User: What is the target?

Advisor: It is a ferritin-like diiron domain-containing protein from the Bacteroidota/Chlorobiota group, possibly just one domain of it. The site is a mostly helical surface mixing hydrophobic and charged side chains.

User: The binder is a nanobody, numbered sequentially along its chain.

Target: MLTSILREETELIKSYEYILKECDYPDVSSFVRHLIESKSRSILKILQKLNELRARGEIGDGVMASYDRP

Starting design: QVQLVETGGGLVQAGGSLRLSCAASGNIYSILKMGWFRQAPGKQRELVAAITVAGTTNYADSVKGRFTISRDNTKGSVYLQMNSLKPEDTAVYYCAADDSSLDPDGFSYWGRGTQVTVSS

A model of the two together, with the target as the first chain:
């Protein structure tokens, strides 16, 4: 299910952000920022695909809401 | 190719609350950062709050505990809930966005701004 992947990718980004707080080397920080950017773009691509499927009636509106549910 | 439009500004008494909204249009699924800046007359524009795709927030010290930023990645919208407003919060507030997160200080897209005036 794509919504569970979105949640897992979000948690992984937060782990990368923790590494940034601990990192004292600019080149390593730059590398980790690139990883965060790559994962963030993937999340947006998945959201875009889900929205396209919802607009075509292939999935229900609730699929998008389950990702955003508290 | 992203356009940003702010709403929700206005006049409010000290101690009051306002909620700013920013709607993005165009290539909204390319936006990696969103934030709010403000500029008072005669002062430099300053970051108020920023938020990432993952929901990680960053606040200016002067607004911590009073302002809350939130984001809807699907709509490409960002919001600023402003509580316990003070006269020094009086400024034009700008919505900003960028399609890269590699430059933490860089924002390429800007709204026209909305005036917030806090009277004592």
């Amino acid at each position: 299910m794509l919504t569970s992947i979105l949640r897992e990718e979000t948690e992984l980004i937060k782990s990368y952000e923790y590494i940034l707080k601990e990192c004292d080397y600019p080149d390593v920080s730059s590398f980790v920022r690139h990883l965060i950017e790559s994962k963030s773009r993937s999340i947006l691509k998945i959201l875009q695909k889900l929205n396209e499927l919802r607009a075509r009636g292939e999935i229900g509106d609730g699929v998008m809401a389950s990702y955003d549910r508290p | 190719q992203v356009q940003l439009v702010e709403t929700g500004g206005g006049l409010v008494q000290a101690g009051g609350s306002l909620r700013l909204s920013c709607a993005a249009s165009g290539n909204i699924y390319s936006i990696l950062k969103m934030g709010w800046f403000r500029q008072a007359p005669g002062k430099q524009r300053e970051l108020v709050a920023a938020i990432t795709v993952a929901g990680t927030t960053n606040y200016a010290d002067s607004v911590k505990g009073r302002f809350t930023i939130s984001r809807d990645n699907t709509k490409g919208s960002v919001y600023l809930q402003m509580n316990s407003l003070k006269p020094e919060d009086t400024a034009v507030y700008y919505c900003a966005a960028d399609d890269s997160s590699l430059d933490p200080d860089g924002f390429s897209y800007w709204g026209r701004g909305t005036q917030v005036t806090v009277s004592s």

How are substitutions judged?

Advisor: Each round compares a variant with the incumbent, the best design so far. All structures and binding effects here come from computation, not measurement.

User: In CDR3, Leu102 rests against the target's Arg33, His34 and Glu37. True or false: L102F would outperform the starting design.

Advisor: False, they are predicted to roughly tie, so the start remains the incumbent. The ring only grazes target His34, suggesting that leucine's packing contributes little.

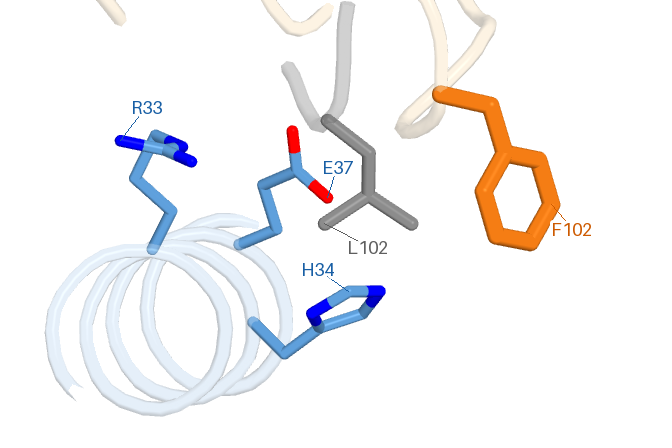
L102F near target Arg33, His34 and Glu37, with the old side chain gray, the new one orange and target residues blue. In every panel, a dashed line is a polar contact in that particular model; the description keeps to bonds found in a majority of the models.

User: Val53 in CDR2 sits against the target's Ser40, Ile43 and Leu44. Should V53W with L102Q be avoided?

Advisor: Not necessarily; the pair is predicted to be neutral and is not kept. Trp53 also reaches target Thr10 and Ile13, and Gln102 hydrogen-bonds to target Glu37. However, the binder's Leu32 loses its packing, which may cancel those gains.

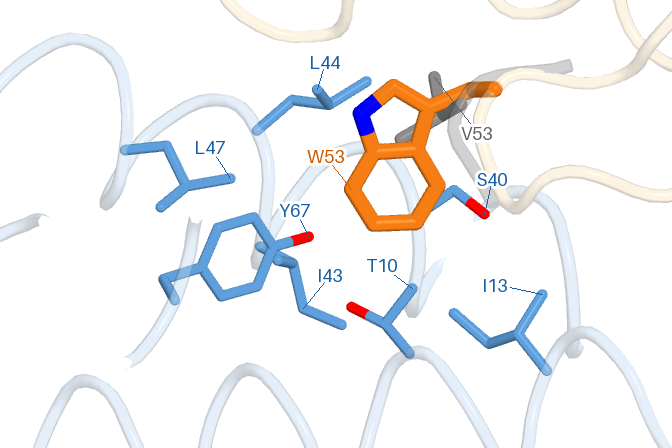
V53W with target Thr10, Ile13, Ser40, Ile43 and Leu44.

User: That Leu32, in CDR1, lies against the target's Glu37, Ser40 and Arg41. Would L32E with L102Q make the binder better?

Advisor: Probably not; predicted binding is far worse, with no reliable placement on the target. L102Q also appears in the neutral pair, so suspicion falls on Glu32, which would bring negative charge near target Glu37.

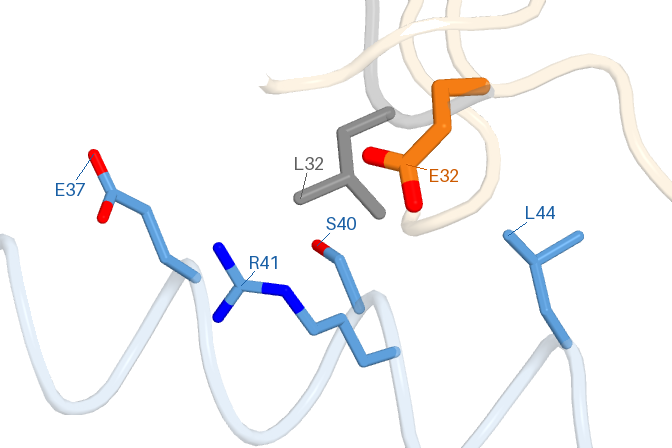
L32E with target Glu37, Ser40, Arg41 and Leu44.

User: Tyr29 in CDR1 covers the target's Leu47 and Gln48, and Asp99 in CDR3 makes a backbone hydrogen bond with target Arg41. How would Y29K with D99F change engagement?

Advisor: It is predicted to weaken sharply, leaving the binding arrangement uncertain. Losing the ring against target Leu47 could be responsible, as could a bulky Phe99 disturbing its loop.

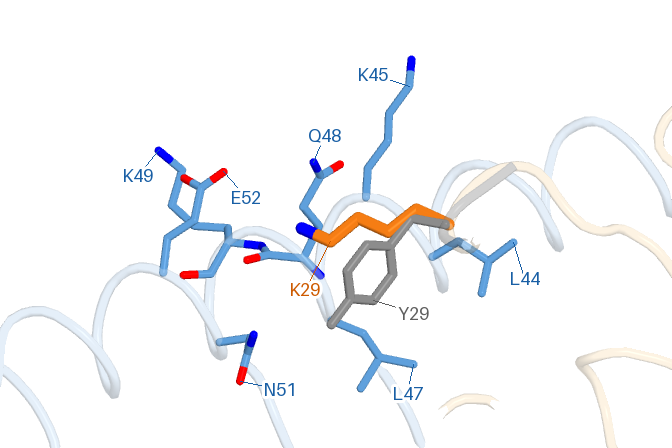
Y29K laid onto the earlier design's pose, near target Leu44, Leu47, Gln48 and Asn51.

User: Up, down or flat: how does L102D, replacing the leucine beside target Arg33, His34 and Glu37, affect binding?

Advisor: Flat, by prediction, so the incumbent stays. Asp102 forms no lasting contact with the target, again implying that leucine is dispensable here.

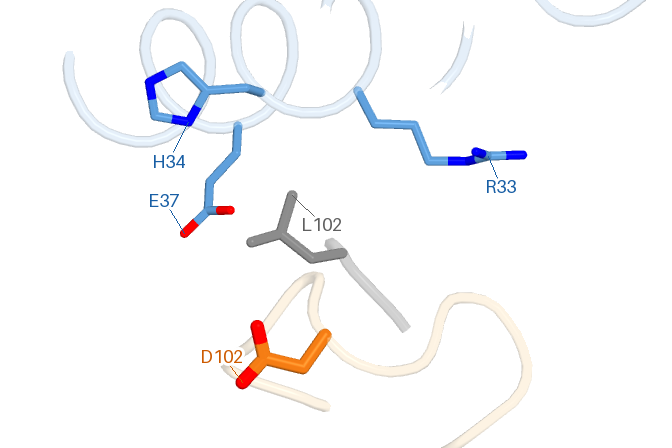
L102D with target Arg33, His34 and Glu37.

User: D99T with L102I alters both the residue bonded to target Arg41 and that same leucine. True or false: this variant would outperform the incumbent.

Advisor: True, it is predicted to bind better and becomes the incumbent. Thr99 keeps the backbone bond. Ile102 lies against target Arg33, Ile36 and Glu37 and makes a backbone hydrogen bond with Glu37, while the binder's Ser101 loses its bonds there. Reaching hydrophobic Ile36 may help, but neither substitution is tested alone.

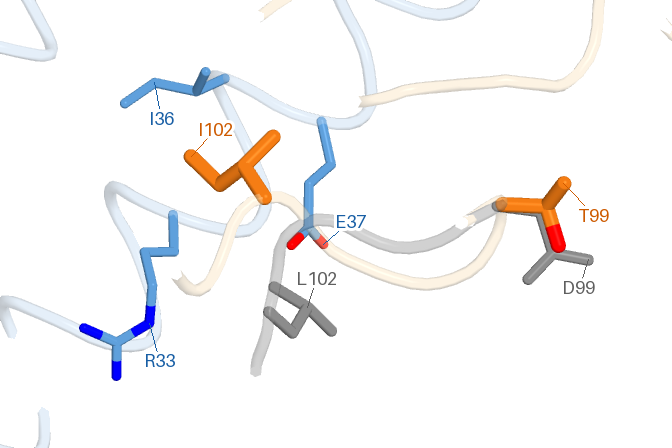
L102I and D99T near target Arg33, Ile36 and Glu37, with the old binder laid onto the new pose.

User: Val53 touches the target's Ser40, Ile43 and Leu44, while Thr56 in CDR2 hydrogen-bonds to target Glu17. Should V53I with T56E be avoided?

Advisor: Yes, predicted binding drops. Ile53 keeps valine's partners. Glu56 gains a salt bridge with target Lys21, but trades the hydrogen bond for a like charge beside Glu17, plausibly a poor exchange.

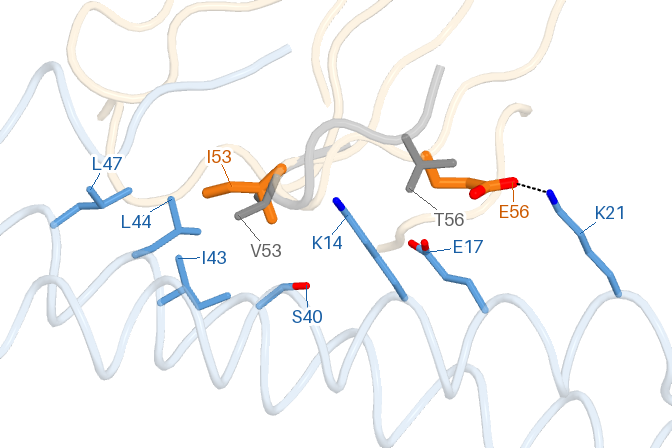
V53I and T56E with target Glu17, Lys21, Ser40, Ile43 and Leu44.

User: Tyr29 now hydrogen-bonds to target Asn51 besides covering Leu47 and Gln48. Would Y29V, with V53F at the patch around target Ile43, make the binder better?

Advisor: Probably not; it looks worse in the prediction. Phe53 adds target Thr10, but Val29 touches target Leu44 and Gln48 while losing Leu47 and Asn51. The smaller residue at 29 may cost more than the ring at 53 supplies.

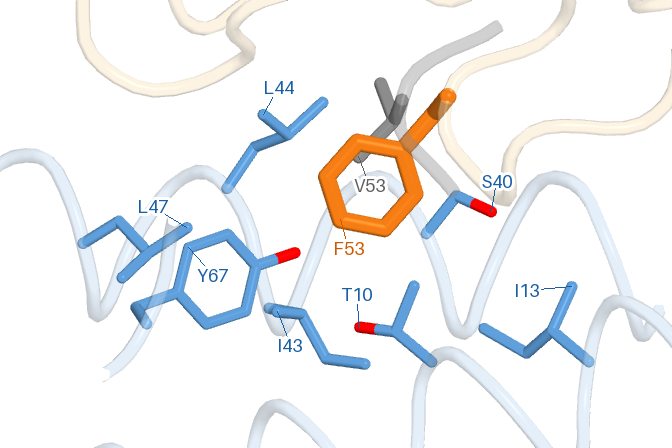
V53F with target Thr10, Ser40, Ile43 and Leu44.

User: How would V53T alone, facing the target's Ser40, Ile43 and Leu44, change engagement?

Advisor: It is expected to weaken. Threonine has nearly valine's shape and touches the same residues, so the likely cost is a hydroxyl replacing a methyl against a hydrophobic surface.

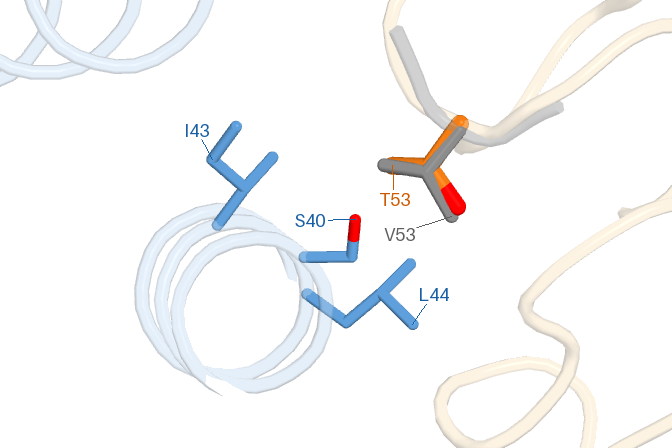
V53T with target Ser40, Ile43 and Leu44.

User: In CDR3, Ser100 and Ser101 just brush the target's Glu37, and Ser100 also its Arg41. Up, down or flat for S100P with S101L?

Advisor: Far down in the prediction, with no dependable pose. Such faint contacts cannot explain that; perhaps proline's rigid backbone or leucine's bulk distorts the loop.

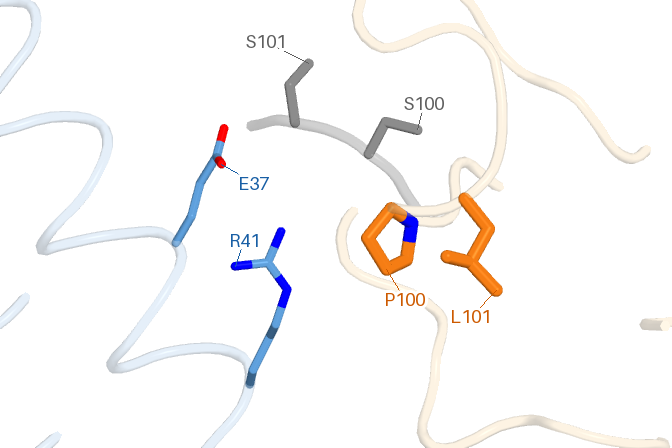
S100P and S101L with target Glu37 and Arg41.

User: Y29F removes the hydroxyl from the tyrosine that meets target Leu47, Gln48 and Asn51. True or false: it would outperform the incumbent.

Advisor: False, the prediction is about a tie, and Tyr29 stays. Phe29 touches all three without the hydrogen bond to Asn51, so the ring seems to matter more than the hydroxyl.

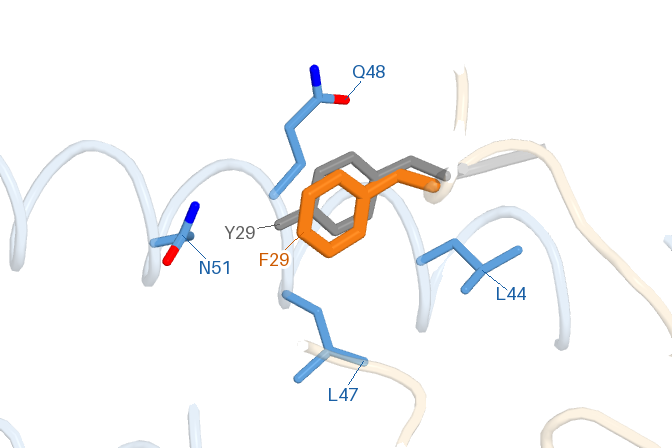
Y29F with target Leu44, Leu47, Gln48 and Asn51.

User: Should V53P with T56L, replacing the valine against target Ile43 and the threonine bonded to target Glu17, be avoided?

Advisor: Yes, predicted binding falls steeply. Pro53 keeps target Ser40 and Leu44 but loses Ile43. Leu56 leans on target Ile13, Lys14 and Glu17 without a hydrogen bond. Either loss could hurt, and proline may also strain CDR2.

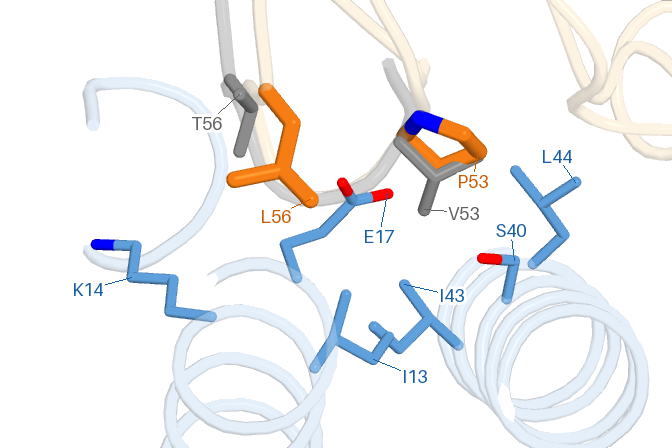
V53P and T56L with target Ile13, Lys14, Glu17, Ser40, Ile43 and Leu44.

User: Ile31 in CDR1 hardly reaches the target's Leu44. Would I31L, with T56M opposite target Glu17, make the binder better?

Advisor: Probably not; modelled binding is worse. Leu31 remains peripheral, while Met56 touches target Lys14 and Glu17 without hydrogen bonding. The binder's Ile102 also slips off target Ile36. The missing bond is a plausible cause, though not isolated.

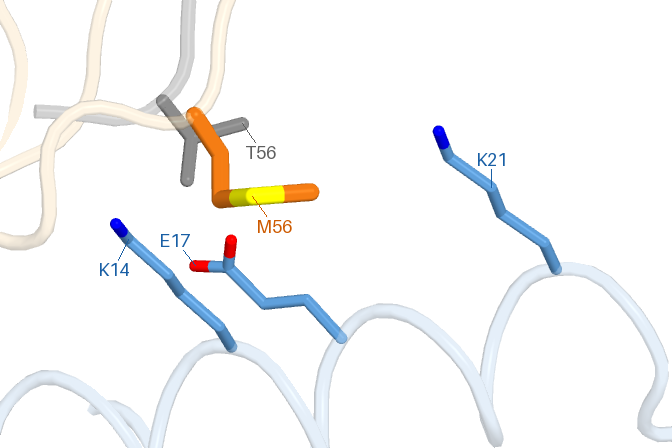
T56M with target Lys14, Glu17 and Lys21.

User: Ala54 in CDR2 touches the target's Ile13. How would A54I change engagement?

Advisor: It is predicted to strengthen, and this variant becomes the incumbent. Ile54 keeps Ile13 and adds target Thr10, while the binder's framework Asn73 settles against target Leu44. The larger hydrophobic side chain probably fills space that alanine leaves open.

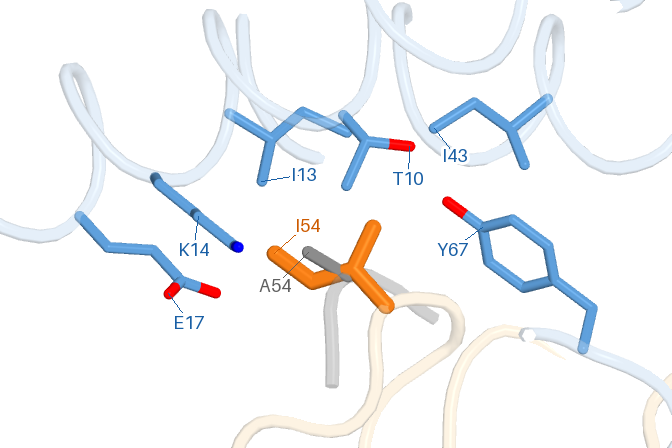
A54I with target Thr10, Ile13, Lys14, Glu17, Ile43 and Tyr67.

User: T56Y replaces the threonine bonded to target Glu17. Up, down or flat?

Advisor: Down, by prediction. Tyr56 rests on target Lys14 and Glu17, but its hydroxyl does not restore the bond. Every variant lacking Thr56 scores poorly against its incumbent, suggesting that a short donor fits best.

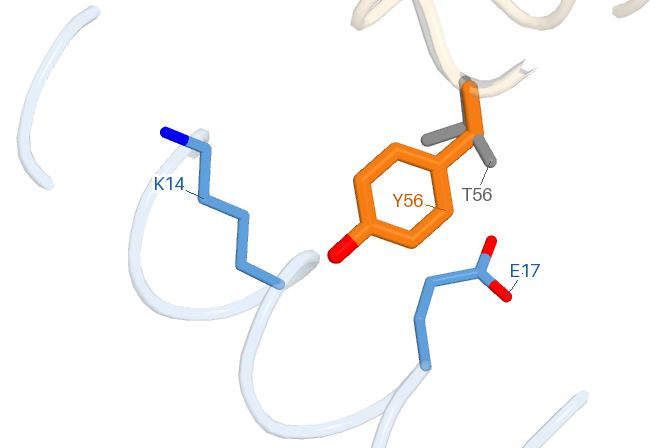
T56Y with target Lys14 and Glu17.

User: Tyr29 covers target Leu47 and Gln48, and Ser101 skims target Glu37. True or false: Y29E with S101K would outperform the incumbent.

Advisor: False, it is predicted to bind far worse. Glu29 only grazes target Leu44 and Gln48, and Lys101 forms no salt bridge with Glu37. Uncovering Leu47 is a likely contributor.

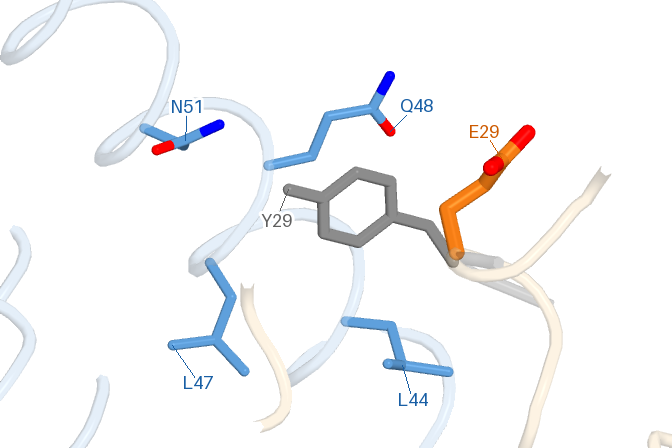
Y29E with target Leu44, Leu47, Gln48 and Asn51.

User: Should Y29S with V53L, changing the residues against target Leu47 and Ile43 respectively, be avoided?

Advisor: Yes, the predicted drop is large. Leu53 keeps valine's partners, but Ser29 scarcely meets the target, and the binder's Leu32, Asn73 and Thr74 lose some packing. This again points to the ring at 29, without clearing Leu53.

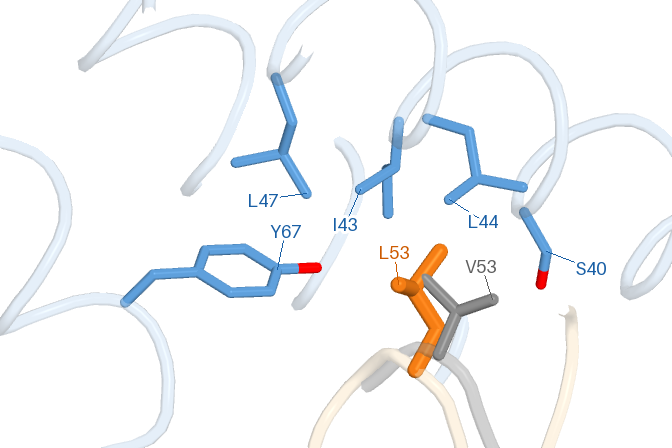
V53L with target Ser40, Ile43, Leu44, Leu47 and Tyr67.

User: Would S101R, replacing the serine that skims target Glu37, make the binder better?

Advisor: Probably not; predicted binding declines. Arg101 gains a salt bridge with target Glu17, packing against Ile36 and Glu37, and a backbone bond with Glu37. Yet the binder's Ile102 loses Ile36 and its Asn73 loses Leu44, so the new contacts may displace better ones.

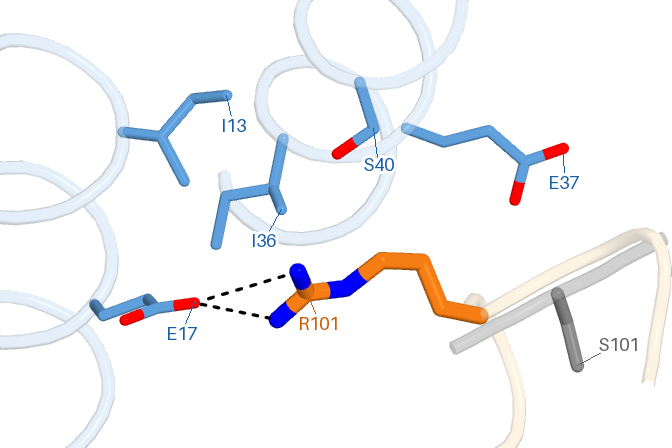
S101R with target Ile13, Glu17, Ile36, Glu37 and Ser40.

User: Gly55 in CDR2 has no consistent target contact, and Thr99 makes the backbone bond with target Arg41. How would G55R with T99D change engagement?

Advisor: It is predicted to strengthen, giving a new incumbent. Arg55 forms a salt bridge with target Asp68, lies against Asp68 and Arg69, and hydrogen-bonds to the backbones of Tyr67 and Arg69. The binder's Thr74 gains a backbone bond with Asp68, and the restored Asp99 keeps its bond to Arg41. Arginine's grip on the target's tail is the likelier reason, though it is not tested alone.

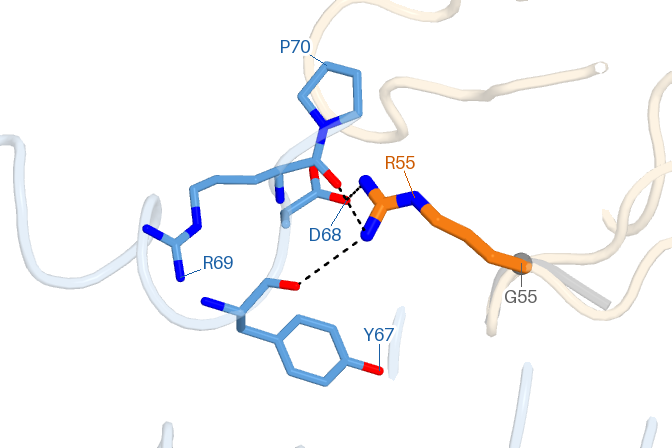
G55R with target Tyr67, Asp68, Arg69 and Pro70.

User: Which design is best overall?

Advisor: That last incumbent, which differs from the start by A54I, G55R and L102I. It is predicted to bind far better, with a confidently modelled interface.

Final design: QVQLVETGGGLVQAGGSLRLSCAASGNIYSILKMGWFRQAPGKQRELVAAITVIRTTNYADSVKGRFTISRDNTKGSVYLQMNSLKPEDTAVYYCAADDSSIDPDGFSYWGRGTQVTVSS

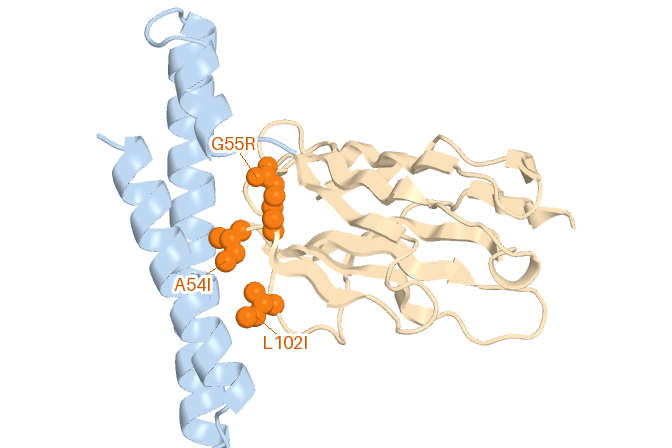
The whole final complex, with the target pale blue, the binder pale orange and side chains that differ from the start as orange spheres.

User: What does this target want from a binder?

Advisor: The predictions favor hydrophobic cover along its helices: an aromatic ring at binder position 29 over Leu47, leucine at 32 beside Ser40, valine at 53 against Ile43 and Leu44, and isoleucine at 54 against Thr10 and Ile13. Isoleucine at 102 reaches Ile36, though that position is tolerant.

On the polar side, they favor threonine at 56 for target Glu17 and, on the evidence of a paired substitution, arginine at 55 for target Asp68. Aspartate and threonine at 99 both keep the backbone bond with target Arg41.

They disfavor a polar residue at 53, larger residues at 56 and arginine at 101. Paired substitutions also argue against small or charged residues at 29, an acid at 32, and proline at 53 or 100. An added salt bridge is not enough if it costs existing contacts.